Substitutions in a minibinder against a Clostridium SirA-like protein

The target was a SirA-like protein from Clostridium: MKEIDCRGFAYLKIIREIKKYFNSIGEGEAIVLVSNELERSNVIRYATHKGYHVEQEDEEHRFIIKIEKRGCLELEEEENIFSILITSEKLGESDEELGIILMKEYFELLNECDQLPREILFLNSAVKLFYKDSKVLEEIKMLHKKGVSILLNDTSIKYYNLKEEISFGEIVSMYDMLIVMKKSRKLVKV

The starting design was a 66-residue minibinder: VPGLENSSPREQALNRRFLRIRRARRRAFRAYRRRYGRYGRARMTRRDLFRMEDALEDEFVDALDQ

This is the structural model for those sequences.
């Protein structure tokens, strides 16, 4: 196991050592030692952003991060990354009452999945699911707490006068939504 | 400066400059998103910000190696 002792290093020097090691290999792991919790948090954020697997160990007097770079065979995990696009408050067409029931069931079951979307995009009338009396709002909030990004279209929010009712998530432009949709490996329209 | 004993004064100076630039860019990005994010003209995303930060990190890490 490679050990990278970065105690007493400035942030850039910590990153340089991590980058130097992991750029020199296709896959592998290392433990990184830093001097304090702030540095550990920063390294975790850096490594997570790079797509490395990160574990921290609680040891007395030591701040340790275990970082793993997975090889090309781990690309199957990236193929499981997906986004969900929702364009209506009802799931399906022609029967509004059934469509609302199905949408509630969809979010309930989604919360029970072991693999969650990276983000959910709410566009058009789908933003009506964020009215305070919405039967699905708590399920969406639960997904948000689990780390799912909630993106709400700004034009749709304005049309339905919802700005003051939004307590979580991010209101984004149609351009931002276009970029997210174009860059998604897998986009599931519901 | 205490707590940085394994980084030279040059390395510490580069680190401070990097952090200052990154902070300024993050602040500008938040202001940009506030101004343009609602009206469909925000062409830069948070992912684009991260790419810019990665490029900045690479530039400063290369400077450490000089």

All structures and changes in binding described here were computed, and none was measured.

Carrying p.Phe18Leu/p.Arg47Ser/p.Asp65Ile, the first candidate was predicted to attach far less firmly than the starting design, which remained the running best. Binder Phe18, in the first helix, had rested against target Tyr11 and Leu12. In the second, Asp65 had formed a salt bridge with target Arg16, while Arg47 had no steady partner. The candidate could not be placed reliably, leaving the cause unresolved.

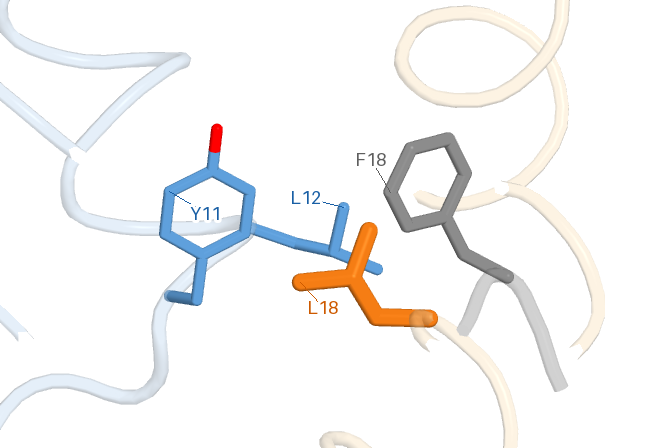
Binder p.Phe18Leu, with the old side chain gray, the new one orange, and target Tyr11 and Leu12 blue. These views use one predicted model apiece and draw its polar contacts as dashes; the text follows the consensus of the predictions, so the two can differ.

With p.Arg22Gln/p.Arg38Tyr/p.Arg47Gly/p.Leu64Phe introduced, predicted affinity fell. Of these binder residues, only Leu64, late in the second helix, had made substantial contact, with target Leu12, Lys13 and Arg16. Crowding there or a helix loosened by glycine was plausible, but no dependable arrangement emerged to test either idea.

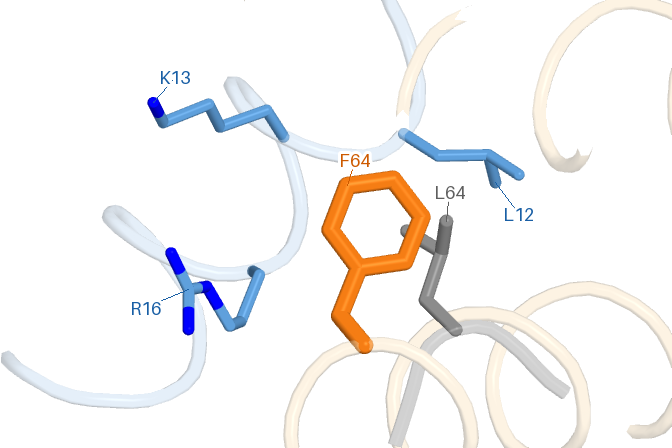
Binder p.Leu64Phe with target Leu12, Lys13 and Arg16.

The substitutions p.Glu5Val/p.Asn6His/p.Glu57Asp gave worse predicted binding than the running best. Asn6, in the binder's opening loop, had hydrogen-bonded to target Arg7, Gly8 and Lys13, whereas histidine only grazed Lys13. Position 5 stayed peripheral. The binder shifted, and its residue 57 exchanged a hydrogen bond to target Tyr11 for contacts with Arg45 and Tyr46. The new interactions apparently did not compensate.

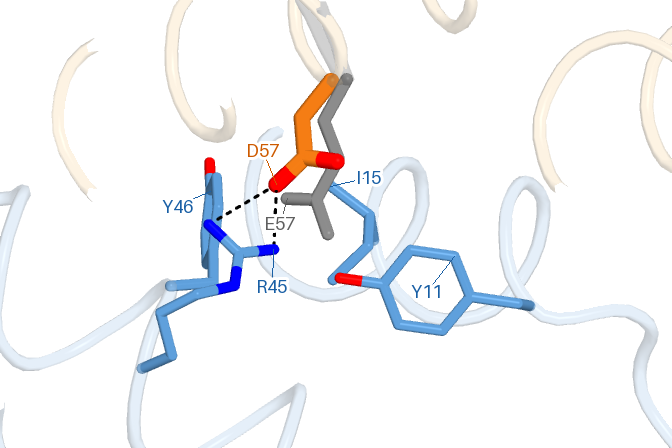
Binder p.Glu57Asp with target Tyr11, Ile15, Arg45 and Tyr46, the old binder overlaid on the new pose.

Carrying p.Leu19Phe/p.Phe29Tyr/p.Arg47Tyr/p.Asp54Phe, the binder was expected to attach more firmly, and it became the running best. In a shifted pose, its Phe19 lay against target Tyr11, which leucine had scarcely reached. Binder Tyr47 met target Arg118, and Tyr29 brushed target Glu170. Position 54 gave up a salt bridge to target Lys50 to pack against Arg45 and His49. Broader packing by the rings probably helped, although their contributions were not separated here.

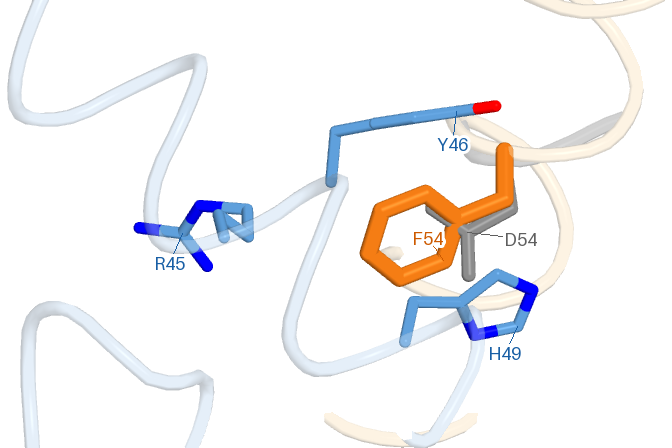
Binder p.Asp54Phe with target Arg45, Tyr46 and His49, the old binder overlaid on the new pose.

With p.Phe54Met introduced, computed affinity held about steady, and phenylalanine was retained. Methionine kept the contact with target His49 but not Arg45, while binder Asp58 gained a salt bridge to target Lys50. A ring therefore seemed dispensable at this position.

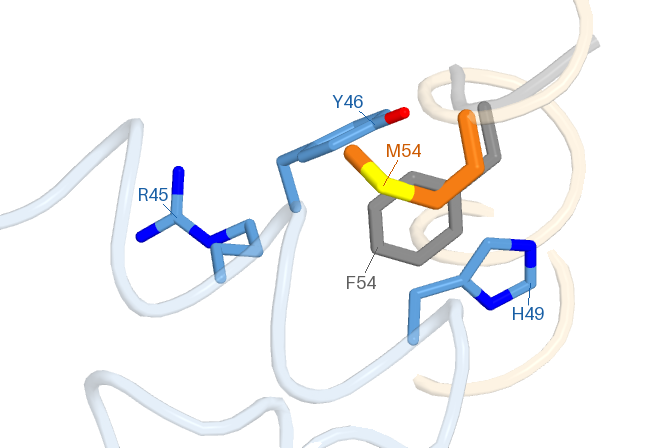
Binder p.Phe54Met with target Arg45, Tyr46 and His49.

The candidate p.Asn15Asp/p.Arg33Ala/p.Arg46Tyr was predicted to be roughly equivalent to the running best and was set aside. In the binder's first helix, Asp15 preserved the hydrogen bonds to the backbone of target Tyr11 and Leu12, while Ala33 forfeited a salt bridge with target Asp176. As the pose shifted, binder Tyr46 settled against target Leu151, Glu170 and Val172, so gains and losses may have cancelled.

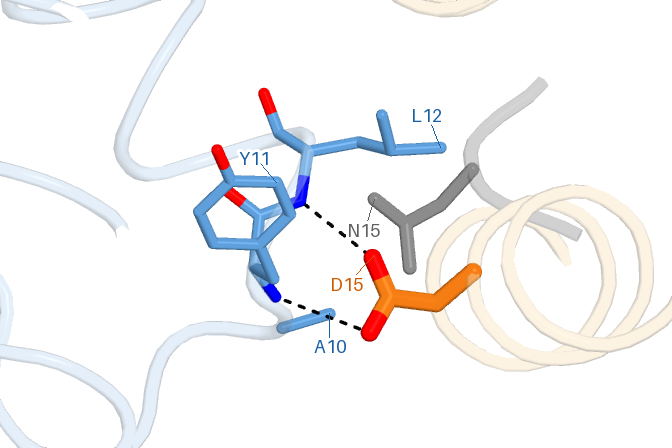
Binder p.Asn15Asp with target Ala10, Tyr11 and Leu12.

Bearing p.Arg46Gln/p.Phe54Tyr/p.Leu64Tyr, the binder was predicted to hold less firmly. Its Gln46 gained a hydrogen bond to target His144, and both tyrosines kept their predecessors' partners. The cost may have lain elsewhere, since binder Glu11, Asn15 and Glu57 lost packing against target Lys13, Tyr11 and Ile15, respectively.

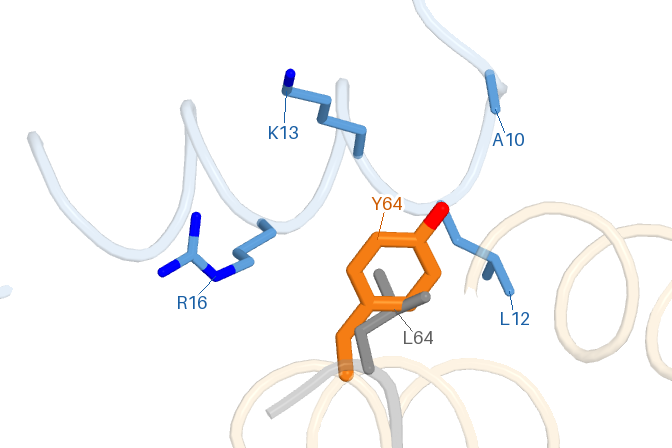
Binder p.Leu64Tyr with target Ala10, Leu12, Lys13 and Arg16.

With p.Glu11Tyr/p.Asn15Phe/p.Val61Gln introduced, modelled affinity fell sharply, and the binder's placement became uncertain. Tyrosine could not reproduce the salt bridge from binder Glu11 to target Lys13, nor phenylalanine the hydrogen bonds of binder Asn15. Glutamine put a polar group where valine had met target Ile15 and Arg16. Any of these could have contributed.

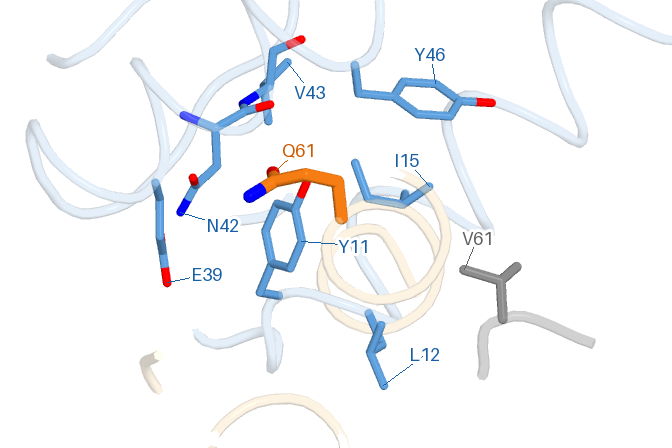
Binder p.Val61Gln, overlaid on the earlier pose, with target Tyr11, Leu12, Ile15, Glu39, Asn42, Val43 and Tyr46.

The combination p.Phe19Ile/p.Glu57Asp/p.Phe60Trp was computed to bind far worse than the running best. Binder Phe19 and Glu57 had both engaged target Tyr11, and Phe60 had covered target Leu12. Reshaping all three perhaps spoiled the fit around this hydrophobic pair, though no trustworthy structure resulted.

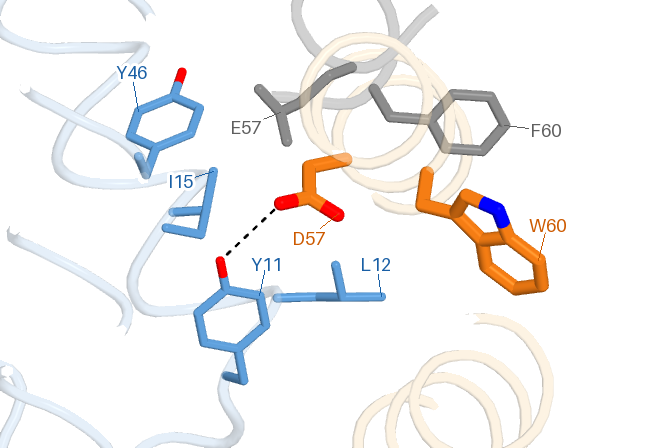
Binder p.Glu57Asp/p.Phe60Trp with target Tyr11, Leu12, Ile15 and Tyr46.

Carrying p.Asn15Tyr alone, the binder was expected to attach far less firmly and could not be positioned with confidence. Asparagine had fitted against target Ala10, Tyr11 and Leu12, hydrogen-bonding to the backbone of the latter two. So close an approach to the main chain probably left no room for a ring, which could also explain the earlier candidate containing Phe15.

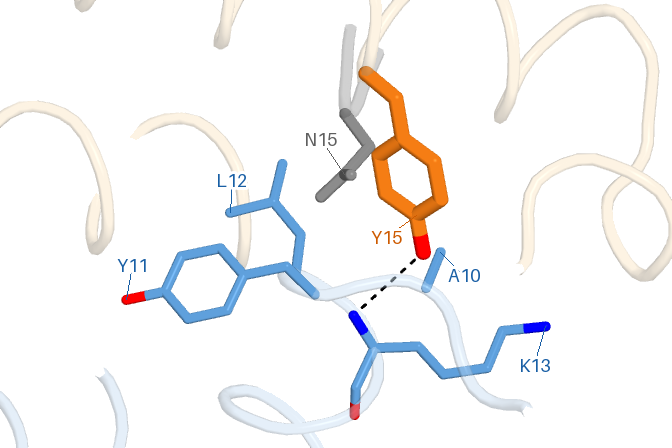
Binder p.Asn15Tyr with target Ala10, Tyr11, Leu12 and Lys13.

With p.Gly3Ala/p.Leu4Met/p.Leu64Tyr introduced, predicted affinity declined. In the binder's opening loop, Ala3 remained marginal and Met4 added a backbone hydrogen bond to target Gly8. Binder Tyr64 bonded to the backbone of target Lys13, while neighbouring Asp65 lost packing against target Arg16. These contacts, mostly gains, did not explain the decline.

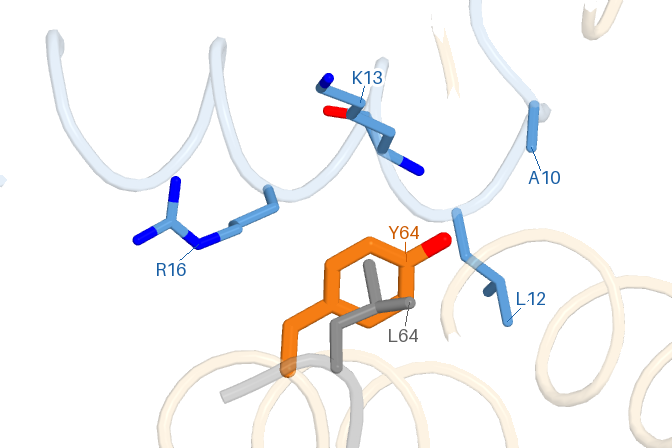
Binder p.Leu64Tyr with target Ala10, Leu12, Lys13 and Arg16.

The single substitution p.Glu57Tyr gave far worse predicted binding than the running best. Tyrosine still hydrogen-bonded to target Tyr11 but leaned on Tyr46 instead of Ile15, and binder Asp65 again lost packing against target Arg16. The hydrogen bond was evidently insufficient, and a slender, flexible side chain may have suited this space better.

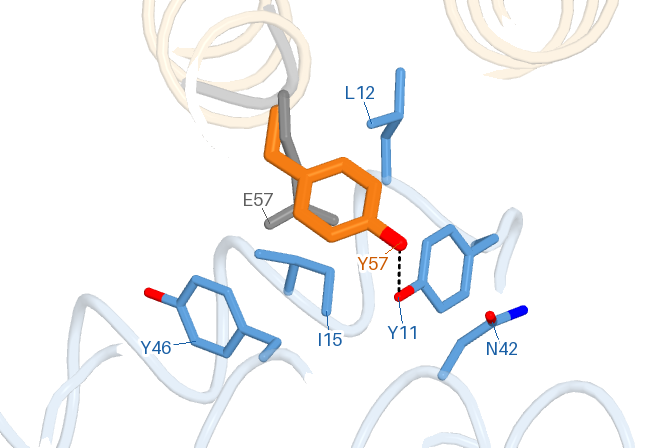
Binder p.Glu57Tyr with target Tyr11, Leu12, Ile15, Asn42 and Tyr46.

Carrying p.Arg46Tyr, the binder was predicted to attach about as firmly as before, and the substitution was not kept. From early in the second helix, tyrosine hydrogen-bonded to target Ser149 and lay against Leu151 and Glu170, on strands that arginine had only skimmed. Binder Tyr47 moved from target Arg118 to Lys183, and Asp65 lost packing against target Arg16, possibly offsetting the gains.

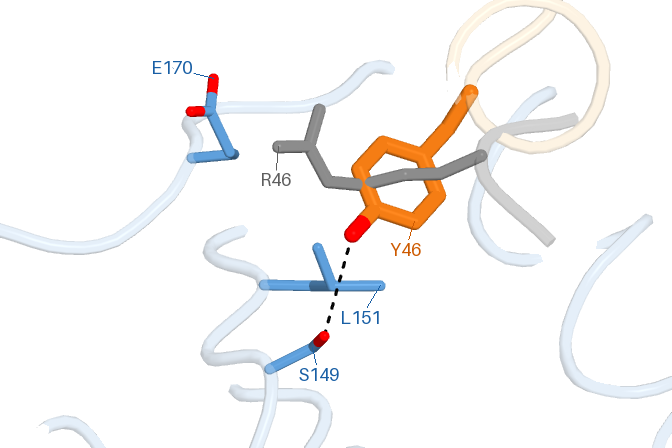
Binder p.Arg46Tyr with target Ser149, Leu151 and Glu170.

With p.Asn15Asp/p.Leu49Tyr/p.Glu57Gln introduced, computed affinity rose, and this candidate became the running best. Binder Asp15 kept the hydrogen bonds to the target backbone, Gln57 retained glutamate's contacts with target Tyr11 and Ile15, and Tyr49 found no steady partner. The pose shifted, separating binder Phe50 from target Arg45. A carboxylate can accept strong hydrogen bonds from backbone amides, but Asp15 had also appeared in a neutral candidate, and the contacts left the improvement unexplained.

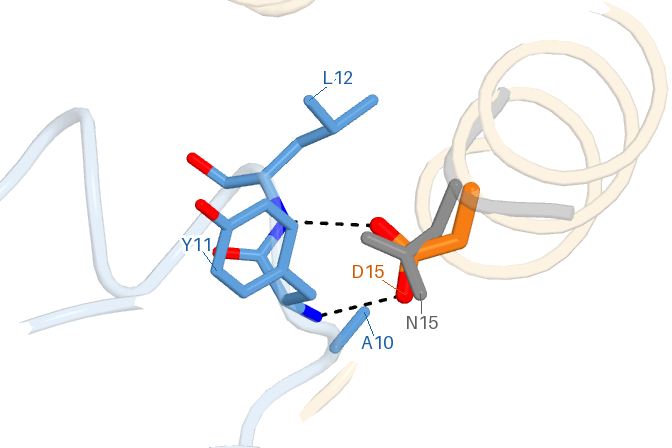
Binder p.Asn15Asp with target Ala10, Tyr11 and Leu12, the old binder overlaid on the new pose.

The substitution p.Phe50Glu gave better predicted binding than the running best and was carried forward. Where phenylalanine no longer made steady contact, glutamate formed a salt bridge with target Arg45. Binder Glu53, a helical turn away, joined the same arginine, and Tyr47 gained a hydrogen bond to target Glu119. Matching the target's positive charge was the likely benefit.

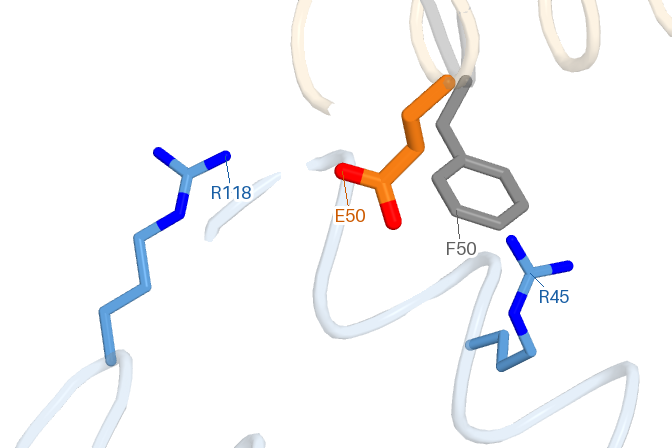
Binder p.Phe50Glu with target Arg45 and Arg118, the old binder overlaid on the new pose.

Bearing p.Asp15Gln/p.Tyr47Ala/p.Phe54Glu/p.Gln66Asn, the binder was expected to hold far less firmly. Its Gln15 preserved the backbone bonds, and terminal residue 66 remained uninvolved. Alanine, however, lost the tyrosine's contacts with target Arg118, Glu119 and Val180. Binder Glu54 replaced ring packing with polar links to target His49 and Lys50, and both salt bridges to target Arg45 disappeared. The damage thus seemed to centre on the second helix.

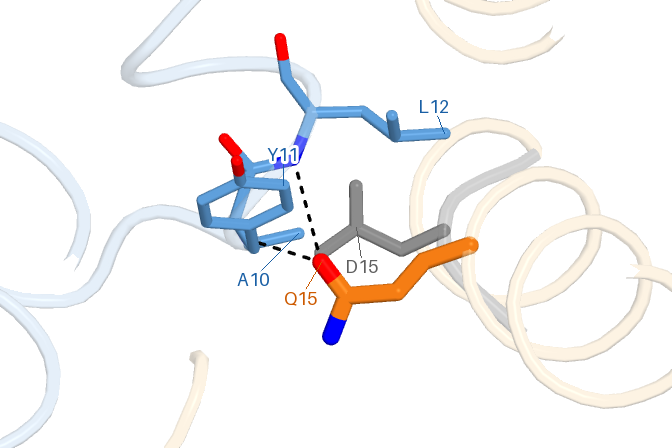
Binder p.Asp15Gln with target Ala10, Tyr11 and Leu12.

With p.Phe19Leu restoring the starting residue, predicted affinity fell. Leucine again hardly reached target Tyr11, and contacts gained elsewhere did not make up the difference. This isolated reversal suggested that packing between the two aromatic rings was useful in its own right.

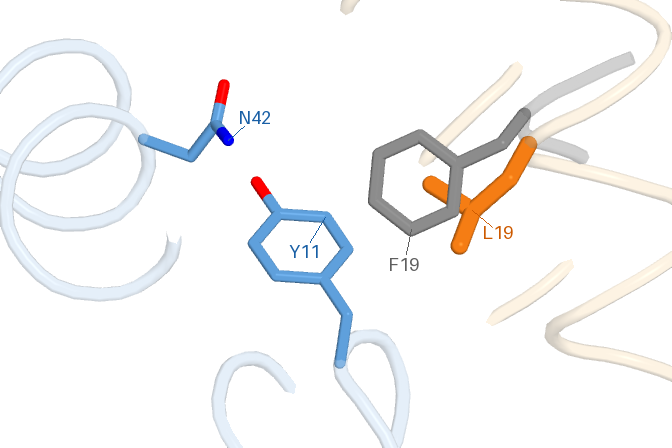
Binder p.Phe19Leu with target Tyr11 and Asn42.

The best design overall carried p.Asn15Asp/p.Leu19Phe/p.Phe29Tyr/p.Arg47Tyr/p.Leu49Tyr/p.Phe50Glu/p.Asp54Phe/p.Glu57Gln. It had a confidently modelled interface and far better predicted binding than the start. Its sequence was: VPGLENSSPREQALDRRFFRIRRARRRAYRAYRRRYGRYGRARMTRYDYERMEFALQDEFVDALDQ

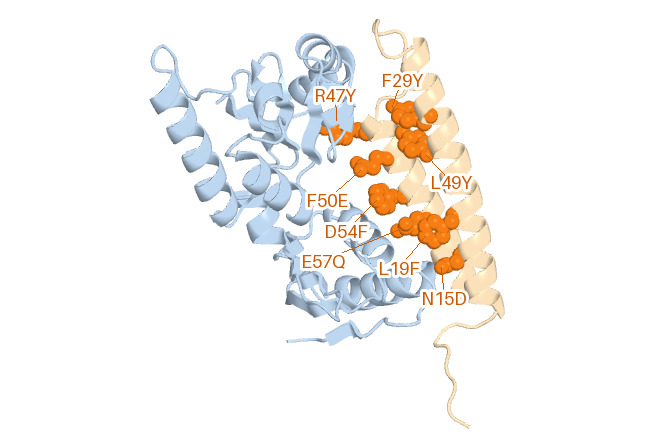
The final complex, with the target pale blue, the binder pale orange and side chains differing from the start as orange spheres.

Taken together, the predictions favored a binder fitted closely around target Tyr11 and Leu12. This meant a small hydrogen-bond acceptor, aspartate or asparagine, at binder position 15, phenylalanine at 19, and glutamine or glutamate at 57. Binder Phe18, Phe60, Val61 and Leu64 completed the packing, flanked by polar contacts from Asn6, Glu11 and Asp65, although none of these was varied alone. Near target Arg45 and His49, the predictions favored glutamate at binder position 50 and a nonpolar phenylalanine or methionine at 54, with less direct support for tyrosine at 47. They disfavored tyrosine at 15 or 57 and leucine at 19. On the weaker evidence of combined substitutions, they also argued against aspartate at 57, acidic residues at 54 and aromatic residues at 64.